# Designing a nanobody against YrbL

The target is YrbL, a PhoP regulatory network protein from Desulfofustis sp., and the sequence used here may be a single domain of it. The site is a helical surface formed mostly by the C-terminal stretch of that sequence, where hydrophobic and polar side chains lie close together.

Target: MITLDDNSMIGRGTLRACYLHPQDETLIIKVGRADRVGGNDANRKEFLSFQKINKRHDKLDHISRCHGFVETDRGEGLVCDCIRDSSGEISQTIWNIVVHEDVCDIENILEVARTFCDYLIDNDLFLFDINLKNIVLRKDRDNNYRAYAIDLKGPYDNKEFLQLSSRITFLGRKKLKRRSKQLLERIVEFREQREQLKKLAR

Starting nanobody: QVQLQESGGGLVQPGGSLRLSCAASGSIASIKIMGWYRQAPGKQRELVAAITSIGIIFYADSVKGRFTISRDNAKNTVYLQMNSLKPEDTAVYYCTATVRSASPIYWGQGTQVTVSS

The predicted pose of the binder on its target:
């Protein structure tokens, strides 16, 4: 049984908290929050999504992989990749970069996000919950970014969806295109809100 | 066009807590940033905390770790939870709303917070 330290928490969402794996810095553990219901269900749905994606695709270049479950002193945990920059630092979400960094190359971030969304569309990876908090940007030695999805939500628990017809594939791609446009618009809007707030604070 | 209704001020001992509330009405769909300024006697107004409609938050250094701003977008209400209050926090606290970057700031009437033994 793995003991989780509050100091190793690297993120907290609505239903789950995310901790560094105490024995492997390349991994994280997602556990349900004690003050919330549904964290275990969210973990099972994410793992199912990964299993279905992994069966359908020979190469997964832009996702945080799921490795299964472990028992922790805070309940059952889902083990996933910890995406790290080439420097070794934990890669930041688009949210953190856009909202918290004083220097932000917004045009580069938009280009990287667009490339990521095109990857999802081109590979029929129907992760419809693409938002600034679910995408991390790994920075390489040359300061180039590569985007990774870190919360694999899609319709993969639906058997009818998993038997993809041409019509279902078309609708899925159409939905991804709409969500991609929304993501890009939100990146711009959120940076503008950050800049407006900093102006007030001066 | 935007009306701000403040509540929750008062007198509290050092180390105590207060929770300020501010409800916005009128042309509320256009509100981007809500926040709190304060002004102590003989001092300039200072921004204490602000929060955007998407949850981006600013705190003045003097209140970080002690004050918490939050926003209920469904009620168009902003809250300021003030913990570990010090005599230096004594001021009139004003709720504010900003609708766009070039617009004037809308101000509430203010609520007195007094931290005294």
């Amino acid at each position: 049984m793995i003991t989780l330290d509050d100091n190793s928490m690297i993120g907290r969402g609505t239903l789950r908290a995310c901790y560094l794996h105490p024995q492997d810095e390349t991994l994280i553990i997602k556990v349900g929050r004690a003050d919330r219901v549904g964290g275990n269900d969210a973990n099972r749905k994410e793992f199912l999504s990964f299993q279905k994606i992994n069966k359908r695709h020979d190469k997964l270049d832009h996702i945080s992989r799921c490795h299964g479950f472990v028992e922790t002193d805070r309940g059952e945990g889902l083990v996933c990749d910890c995406i790290r920059d080439s420097s070794g630092e934990i890669s930041q979400t688009i949210w953190n970069i856009v909202v918290h960094e004083d220097v932000c190359d917004i045009e580069n971030i938009l280009e990287v996000a667009r490339t990521f969304c095109d990857y999802l569309i081109d590979n029929d990876l129907f992760l419809f919950d693409i938002n600034l908090k679910n995408i991390v940007l790994r920075k390489d030695r040359d300061n180039n970014y590569r985007a990774y999805a870190i919360d694999l939500k899609g319709p993969y628990d639906n058997k009818e969806f998993l038997q993809l017809s041409s019509r279902i594939t078309f609708l899925g791609r159409k939905k991804l295109k709409r969500r991609s446009k929304q993501l890009l618009e939100r990146i711009v809007e959120f940076r503008e809100q950050r800049e407006q707030l900093k102006k007030l604070a001066r | 066009q935007v009306q701000l209704q403040e509540s929750g001020g008062g007198l509290v001992q050092p180390g105590g807590s207060l929770r300020l509330s501010c409800a916005a009405s009128g042309s509320i769909a256009s509100i981007k940033i809500m926040g709190w300024y304060r002004q102590a006697p003989g001092k300039q107004r200072e921004l204490v905390a602000a929060i955007t409609s998407i949850g981006i938050i600013f705190y003045a250094d003097s209140v970080k770790g002690r004050f918490t701003i939050s926003r209920d977008n469904a009620k168009n209400t902003v809250y300021l939870q003030m913990n570990s209050l010090k005599p230096e926090d004594t001021a009139v606290y004003y709720c504010t709303a900003t609708v766009r970057s070039a617009s004037p700031i809308y101000w509430g009437q203010g609520t007195q917070v007094t931290v005294s033994s």

Every structure and every shift in binding described here comes from a computational model that evaluates predicted interfaces, not from measurement. Residues are numbered sequentially along each chain, without an antibody numbering scheme. Each variant is made from the best design so far, the incumbent, and compared with it.

## CDR2 and CDR1 along the helix

F58V, in the nanobody's CDR2, is predicted to bind more weakly than the starting design, which stays the incumbent. Phe58 lays its ring against the target's Leu197 and Ala201, while the valine variant cannot be placed on the target with confidence. Valine is hydrophobic too, but it is probably too short to cover the same patch.

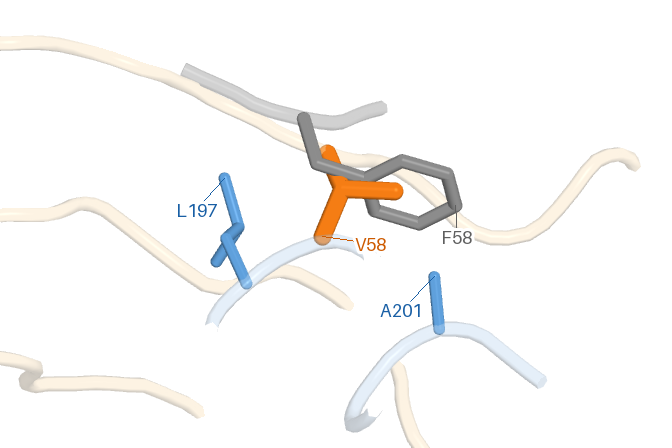
F58V beside the target's Leu197 and Ala201, with the old side chain in gray, the new one in orange and target residues in blue. Here and below, any dashes link polar atoms that lie close in one sampled model; the text follows the consensus of the predictions, so the two can differ.

K32N, in CDR1, brings a predicted gain and becomes the incumbent. Lys32 only grazes the target's Glu189 and Gln196, whereas Asn32 rests against Gln193 and forms a hydrogen bond with Gln196. The nanobody's Ser101 loses its contact with Gln196 in the process. A short amide, able both to donate and to accept hydrogen bonds, seems a better partner for these glutamines than a long, flexible lysine.

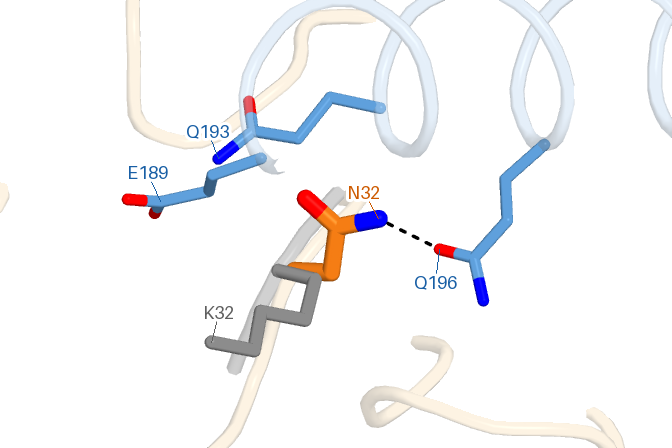
K32N with the target's Glu189, Gln193 and Gln196.

I56W, in CDR2, produces a large predicted loss and is dropped. Ile56 nestles among the target's Val99, Gln193, Arg194 and Leu197. With tryptophan there, the model finds no convincing arrangement of the complex. The likely trouble is size, since a rigid double ring needs much more room than isoleucine in a spot already surrounded by target residues.

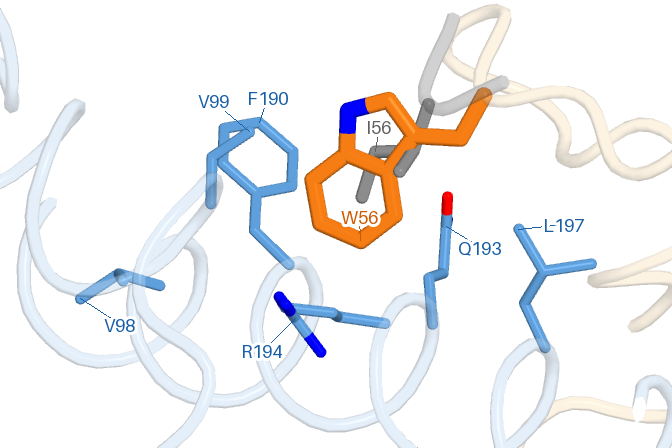
I56W among the target's Val98, Val99, Phe190, Gln193, Arg194 and Leu197.

## The margins of CDR3 and CDR2

S101G, in CDR3, leaves predicted binding about the same, so serine stays. In the incumbent, Ser101 has no lasting contact with the target, and glycine merely brushes the target's Gln196. Removing a side chain that is doing little at the interface appears to cost little.

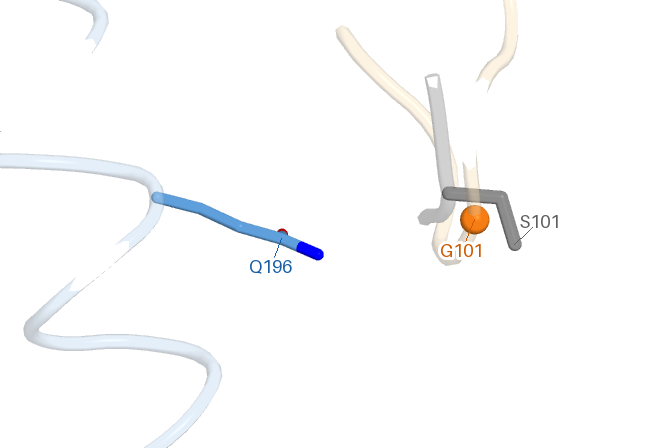
S101G near the target's Gln196.

With I57V, in CDR2, the prediction is essentially unchanged, and the incumbent holds. Isoleucine and valine alike make only glancing contact with the target's Leu197. Although its neighbors in the nanobody, Ile56 and Phe58, both press against the target, position 57 seems too peripheral for one methyl group to matter.

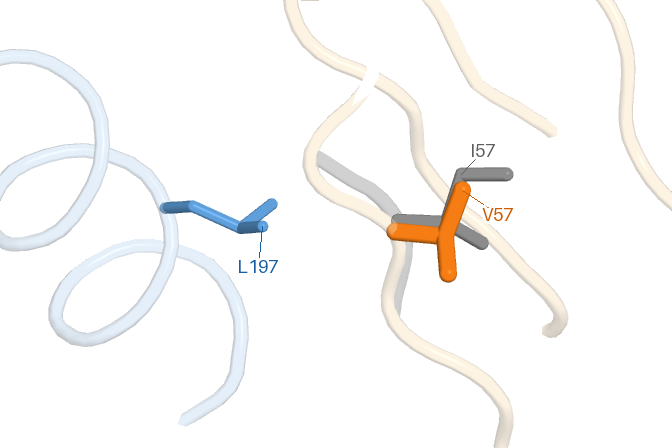
I57V next to the target's Leu197.

## Around the target's Gln193 and Leu197

T52W, in CDR2, is predicted to bind far more weakly and is discarded. Thr52 hydrogen-bonds to the target's Gln193 while fitting against both that residue and Leu197. The tryptophan variant yields no reliable binding geometry. It gives up a small hydroxyl-bearing side chain for a very large one, which plausibly crowds the helix as well as removing the hydrogen bond.

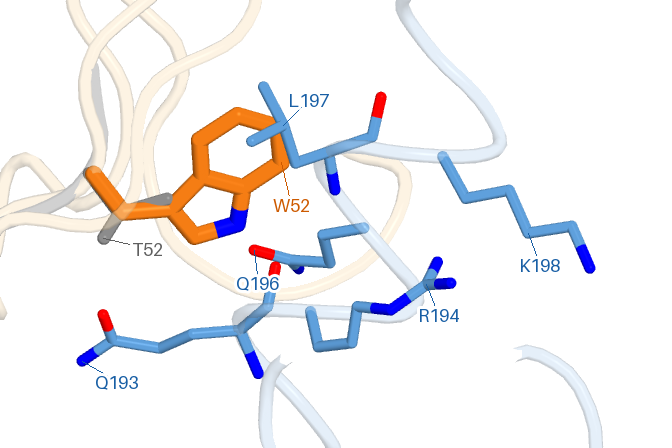
T52W, with the variant laid onto the earlier design's pose, beside the target's Gln193, Arg194, Gln196, Leu197 and Lys198.

I33L, in CDR1, gives a large predicted loss, so isoleucine is retained. Ile33 sits against the target's Gln196, Leu197 and Leu200, but with leucine the placement of the nanobody becomes uncertain. These side chains have the same atoms and differ in where they branch. That points to a requirement for shape beyond simple hydrophobicity, although there are no dependable new contacts to confirm it.

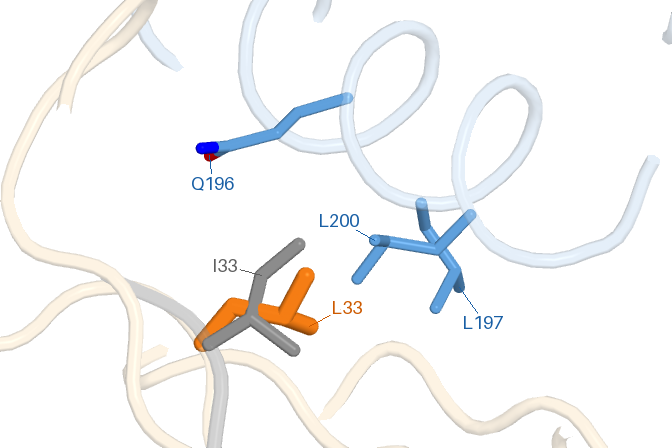
I33L with the target's Gln196, Leu197 and Leu200.

I54L, in CDR2, is predicted to bind more tightly, and it joins K32N in the incumbent. Ile54 contacts the target's Trp95, Phe190 and Gln193. Leu54 trades Trp95 for Glu189 and keeps the rest, including a backbone hydrogen bond to Gln193. Elsewhere in the nanobody, Asn32 gains a hydrogen bond to the target's Gln193, and Ile56 now reaches its Phe190. Moving the branch point away from the backbone may let the neighboring loops settle better on the helix, spreading the benefit beyond the changed residue.

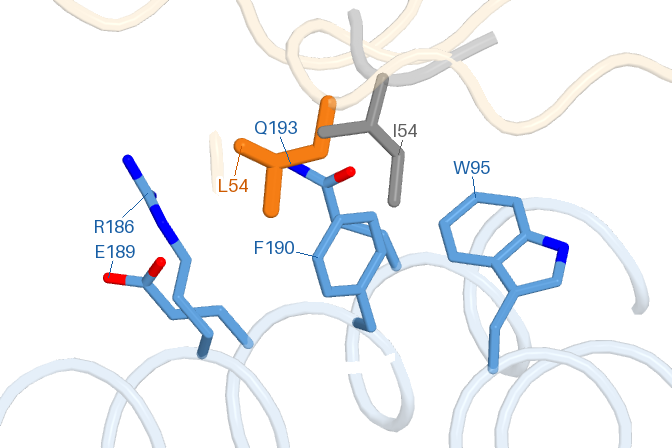
I54L among the target's Trp95, Arg186, Glu189, Phe190 and Gln193.

For T52S, in CDR2, the result is a predicted loss, and threonine stays. Serine preserves the hydrogen bond and the packing with the target's Gln193 but no longer reaches Leu197. The nanobody's Asn32 also stops packing against Gln193, and its Phe58 loses Leu197. Since serine is threonine without the methyl group, that methyl appears both to supply a hydrophobic contact and to help seat the residues around it.

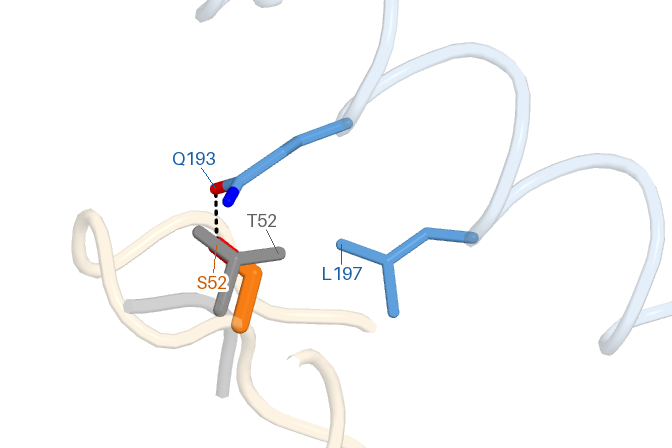
T52S beside the target's Gln193 and Leu197.

T52I, at the same position, is predicted to bind much more weakly and is not kept. Where threonine engages the target's Gln193 and Leu197, isoleucine leaves the model without a trustworthy complex. It branches as threonine does, but it is larger and has no hydroxyl. Hydrophobic bulk apparently cannot replace a compact hydrogen-bonding partner for Gln193.

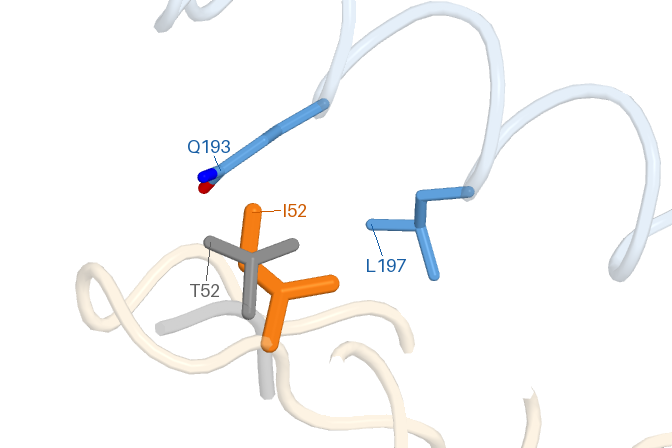
T52I with the target's Gln193 and Leu197.

A50V, at the start of CDR2, causes a large predicted loss, leaving the incumbent in place. Ala50 hardly reaches the target's Leu197. Valine packs against it, but the nanobody's framework residue Leu47 loses its contact with the target's Leu200. One reading is that the added bulk acts as a wedge, holding the helix away from the framework. A new contact has to be weighed against whatever it displaces.

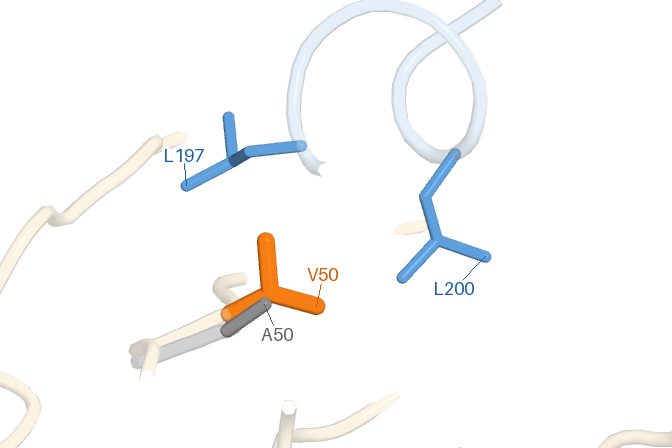
A50V near the target's Leu197 and Leu200.

## CDR3, CDR2 and the target's glutamines

R100K, in CDR3, makes no appreciable difference to predicted binding, and arginine remains. Arg100 just skims the target's Gln196, and lysine makes no consistent contact at all. The change keeps a long, positively charged side chain at the edge of the site, which may be why it matters so little.

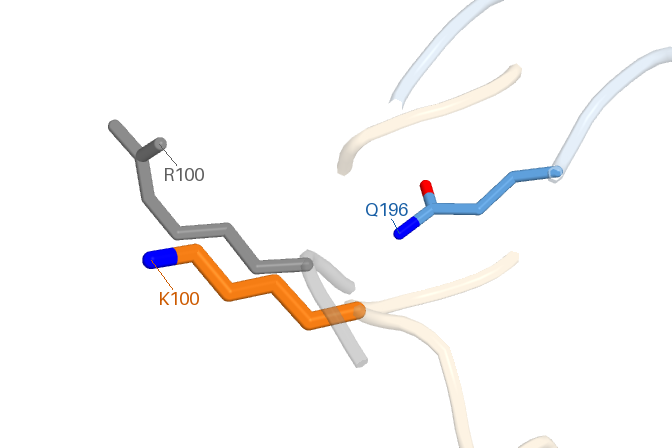
R100K near the target's Gln196.

T52N, in CDR2, comes out as a large predicted loss and is set aside. Threonine's contacts with the target's Gln193 and Leu197 give way to a complex too uncertain to interpret. Asparagine can form hydrogen bonds, but its polar atoms lie farther from the backbone and it lacks a methyl group. Polarity alone does not seem to satisfy this position.

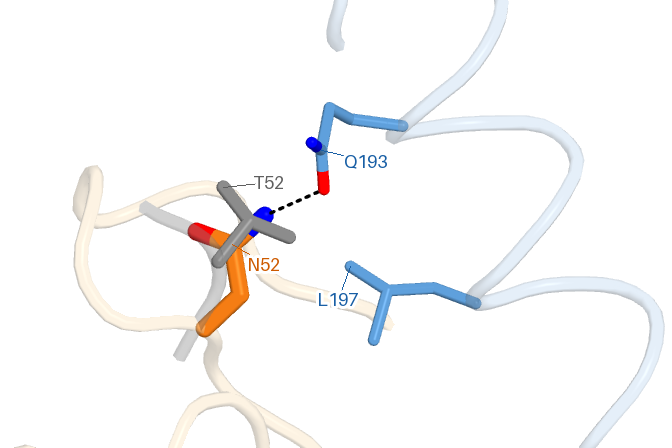
T52N next to the target's Gln193 and Leu197.

T98Q, in CDR3, yields a predicted gain and is carried forward with K32N and I54L. The nanobody's Thr98 leans on the target's Leu200, whereas Gln98 instead hydrogen-bonds to the target's Gln196. Nearby in the loop, Ser101 regains its contact with Gln196. The longer side chain probably brings its amide within reach of the target's, and that pairing, together with the restored loop contact, appears to outweigh the packing given up.

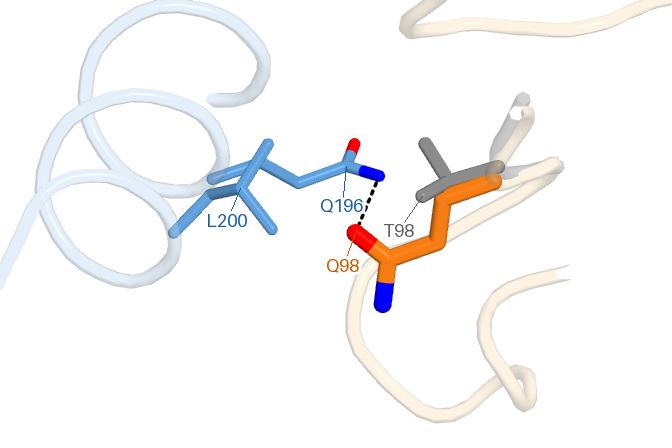
T98Q with the target's Gln196 and Leu200.

With T52H, in CDR2, the nanobody is predicted to bind far more weakly, so the incumbent stands. No well-defined binding mode emerges to replace the one in which threonine meets the target's Gln193 and Leu197. Histidine offers hydrogen-bonding atoms, but on a ring that is probably too large. Taken with tryptophan, isoleucine, asparagine and serine, it suggests a tight space that rewards both a hydroxyl and a methyl and tolerates nothing bigger.

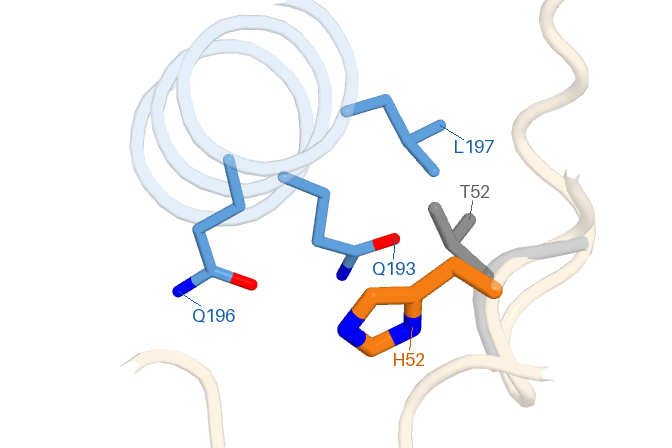
T52H beside the target's Gln193, Gln196 and Leu197.

R100L, in CDR3, is predicted to bind more weakly and is dropped. In the incumbent, which now carries Gln98, the backbone of Arg100 hydrogen-bonds to the target's Gln196. Leu100 loses that bond and makes only faint contact. Because the bond comes from the backbone, the effect is presumably indirect. Leucine may shift the loop, or suit an exposed spot less well than arginine or the lysine tolerated earlier.

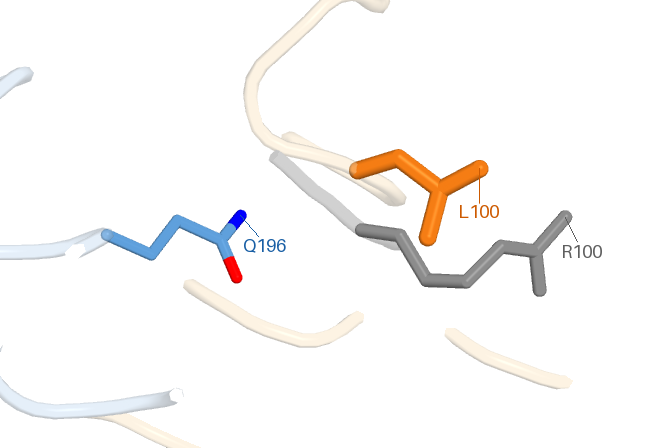
R100L next to the target's Gln196.

## CDR2 on the hydrophobic surface

F58Y, in CDR2, comes out about level in predicted binding, and phenylalanine is kept. Both rings lie against the target's Leu197 and Ala201, and tyrosine's hydroxyl finds no new partner on the target. Set beside the predicted loss with valine, this suggests that the broad aromatic ring is the useful feature.

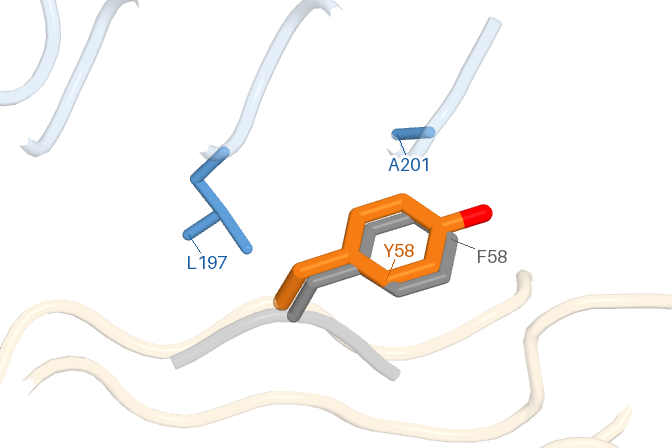
F58Y with the target's Leu197 and Ala201.

I56L, also in CDR2, is predicted to bind more tightly and becomes the incumbent. Like isoleucine, Leu56 contacts the target's Val99, Phe190, Gln193 and Arg194, but it lets go of Leu197 and picks up the target's Trp95. The trade may pay because other nanobody residues already cover Leu197, while Trp95 lost a partner with I54L. Unlike tryptophan at this position, leucine redirects the hydrophobic bulk without adding to it.

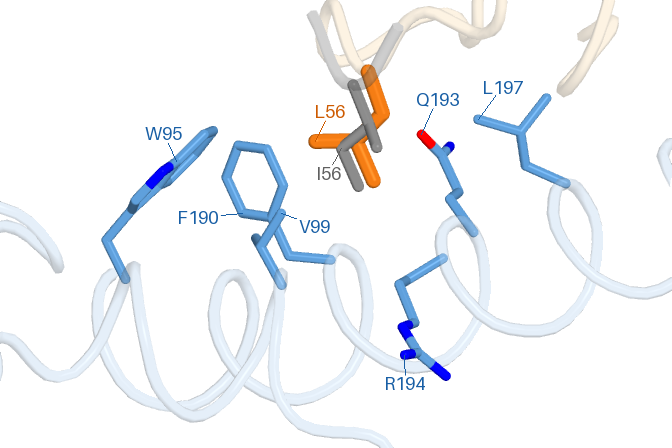
I56L among the target's Trp95, Val99, Phe190, Gln193, Arg194 and Leu197.

## The whole interface

The best design overall is K32N/I54L/I56L/T98Q. It is predicted to bind far more tightly than the starting nanobody, and its interface is modelled with confidence.

Final nanobody: QVQLQESGGGLVQPGGSLRLSCAASGSIASINIMGWYRQAPGKQRELVAAITSLGLIFYADSVKGRFTISRDNAKNTVYLQMNSLKPEDTAVYYCTAQVRSASPIYWGQGTQVTVSS

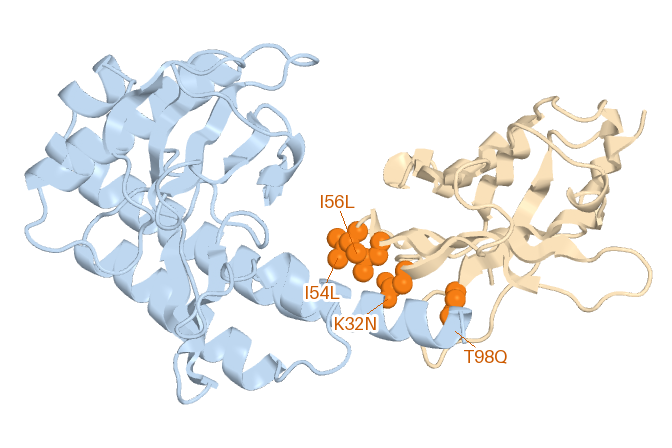
The whole final complex, with the target in pale blue, the nanobody in pale orange and the side chains changed by K32N/I54L/I56L/T98Q as orange spheres.

The predictions favor a binder that gives the target's Gln193 and Gln196 well-placed, neutral hydrogen-bonding partners. On the nanobody, Thr52, Ser53 and the backbone of Leu54 serve Gln193, the amide of Gln98 serves Gln196, and Asn32 bridges them. Position 52 is especially demanding, with threonine preferred over every replacement tried.

Around that polar center, the predictions favor hydrophobic side chains of particular shapes. Leucines at nanobody positions 54 and 56 cover the target's surface around Phe190, with Leu56 extending to its Trp95 and Val99. The nanobody's Ile33, Leu47 and Ile105, along with an aromatic ring at 58, together cover the target's Leu197, Leu200 and Ala201. Nanobody positions 57, 100 and 101 accept conservative changes with little predicted effect.

The changes to avoid in the nanobody, according to these predictions, are added bulk at 50, 52 or 56, trimming Thr52 to serine or Phe58 to valine, and leucine at 33 or 100. Even isoleucine and leucine should be chosen position by position, since the modelled interface prefers leucine at 54 and 56 but strongly prefers isoleucine at 33.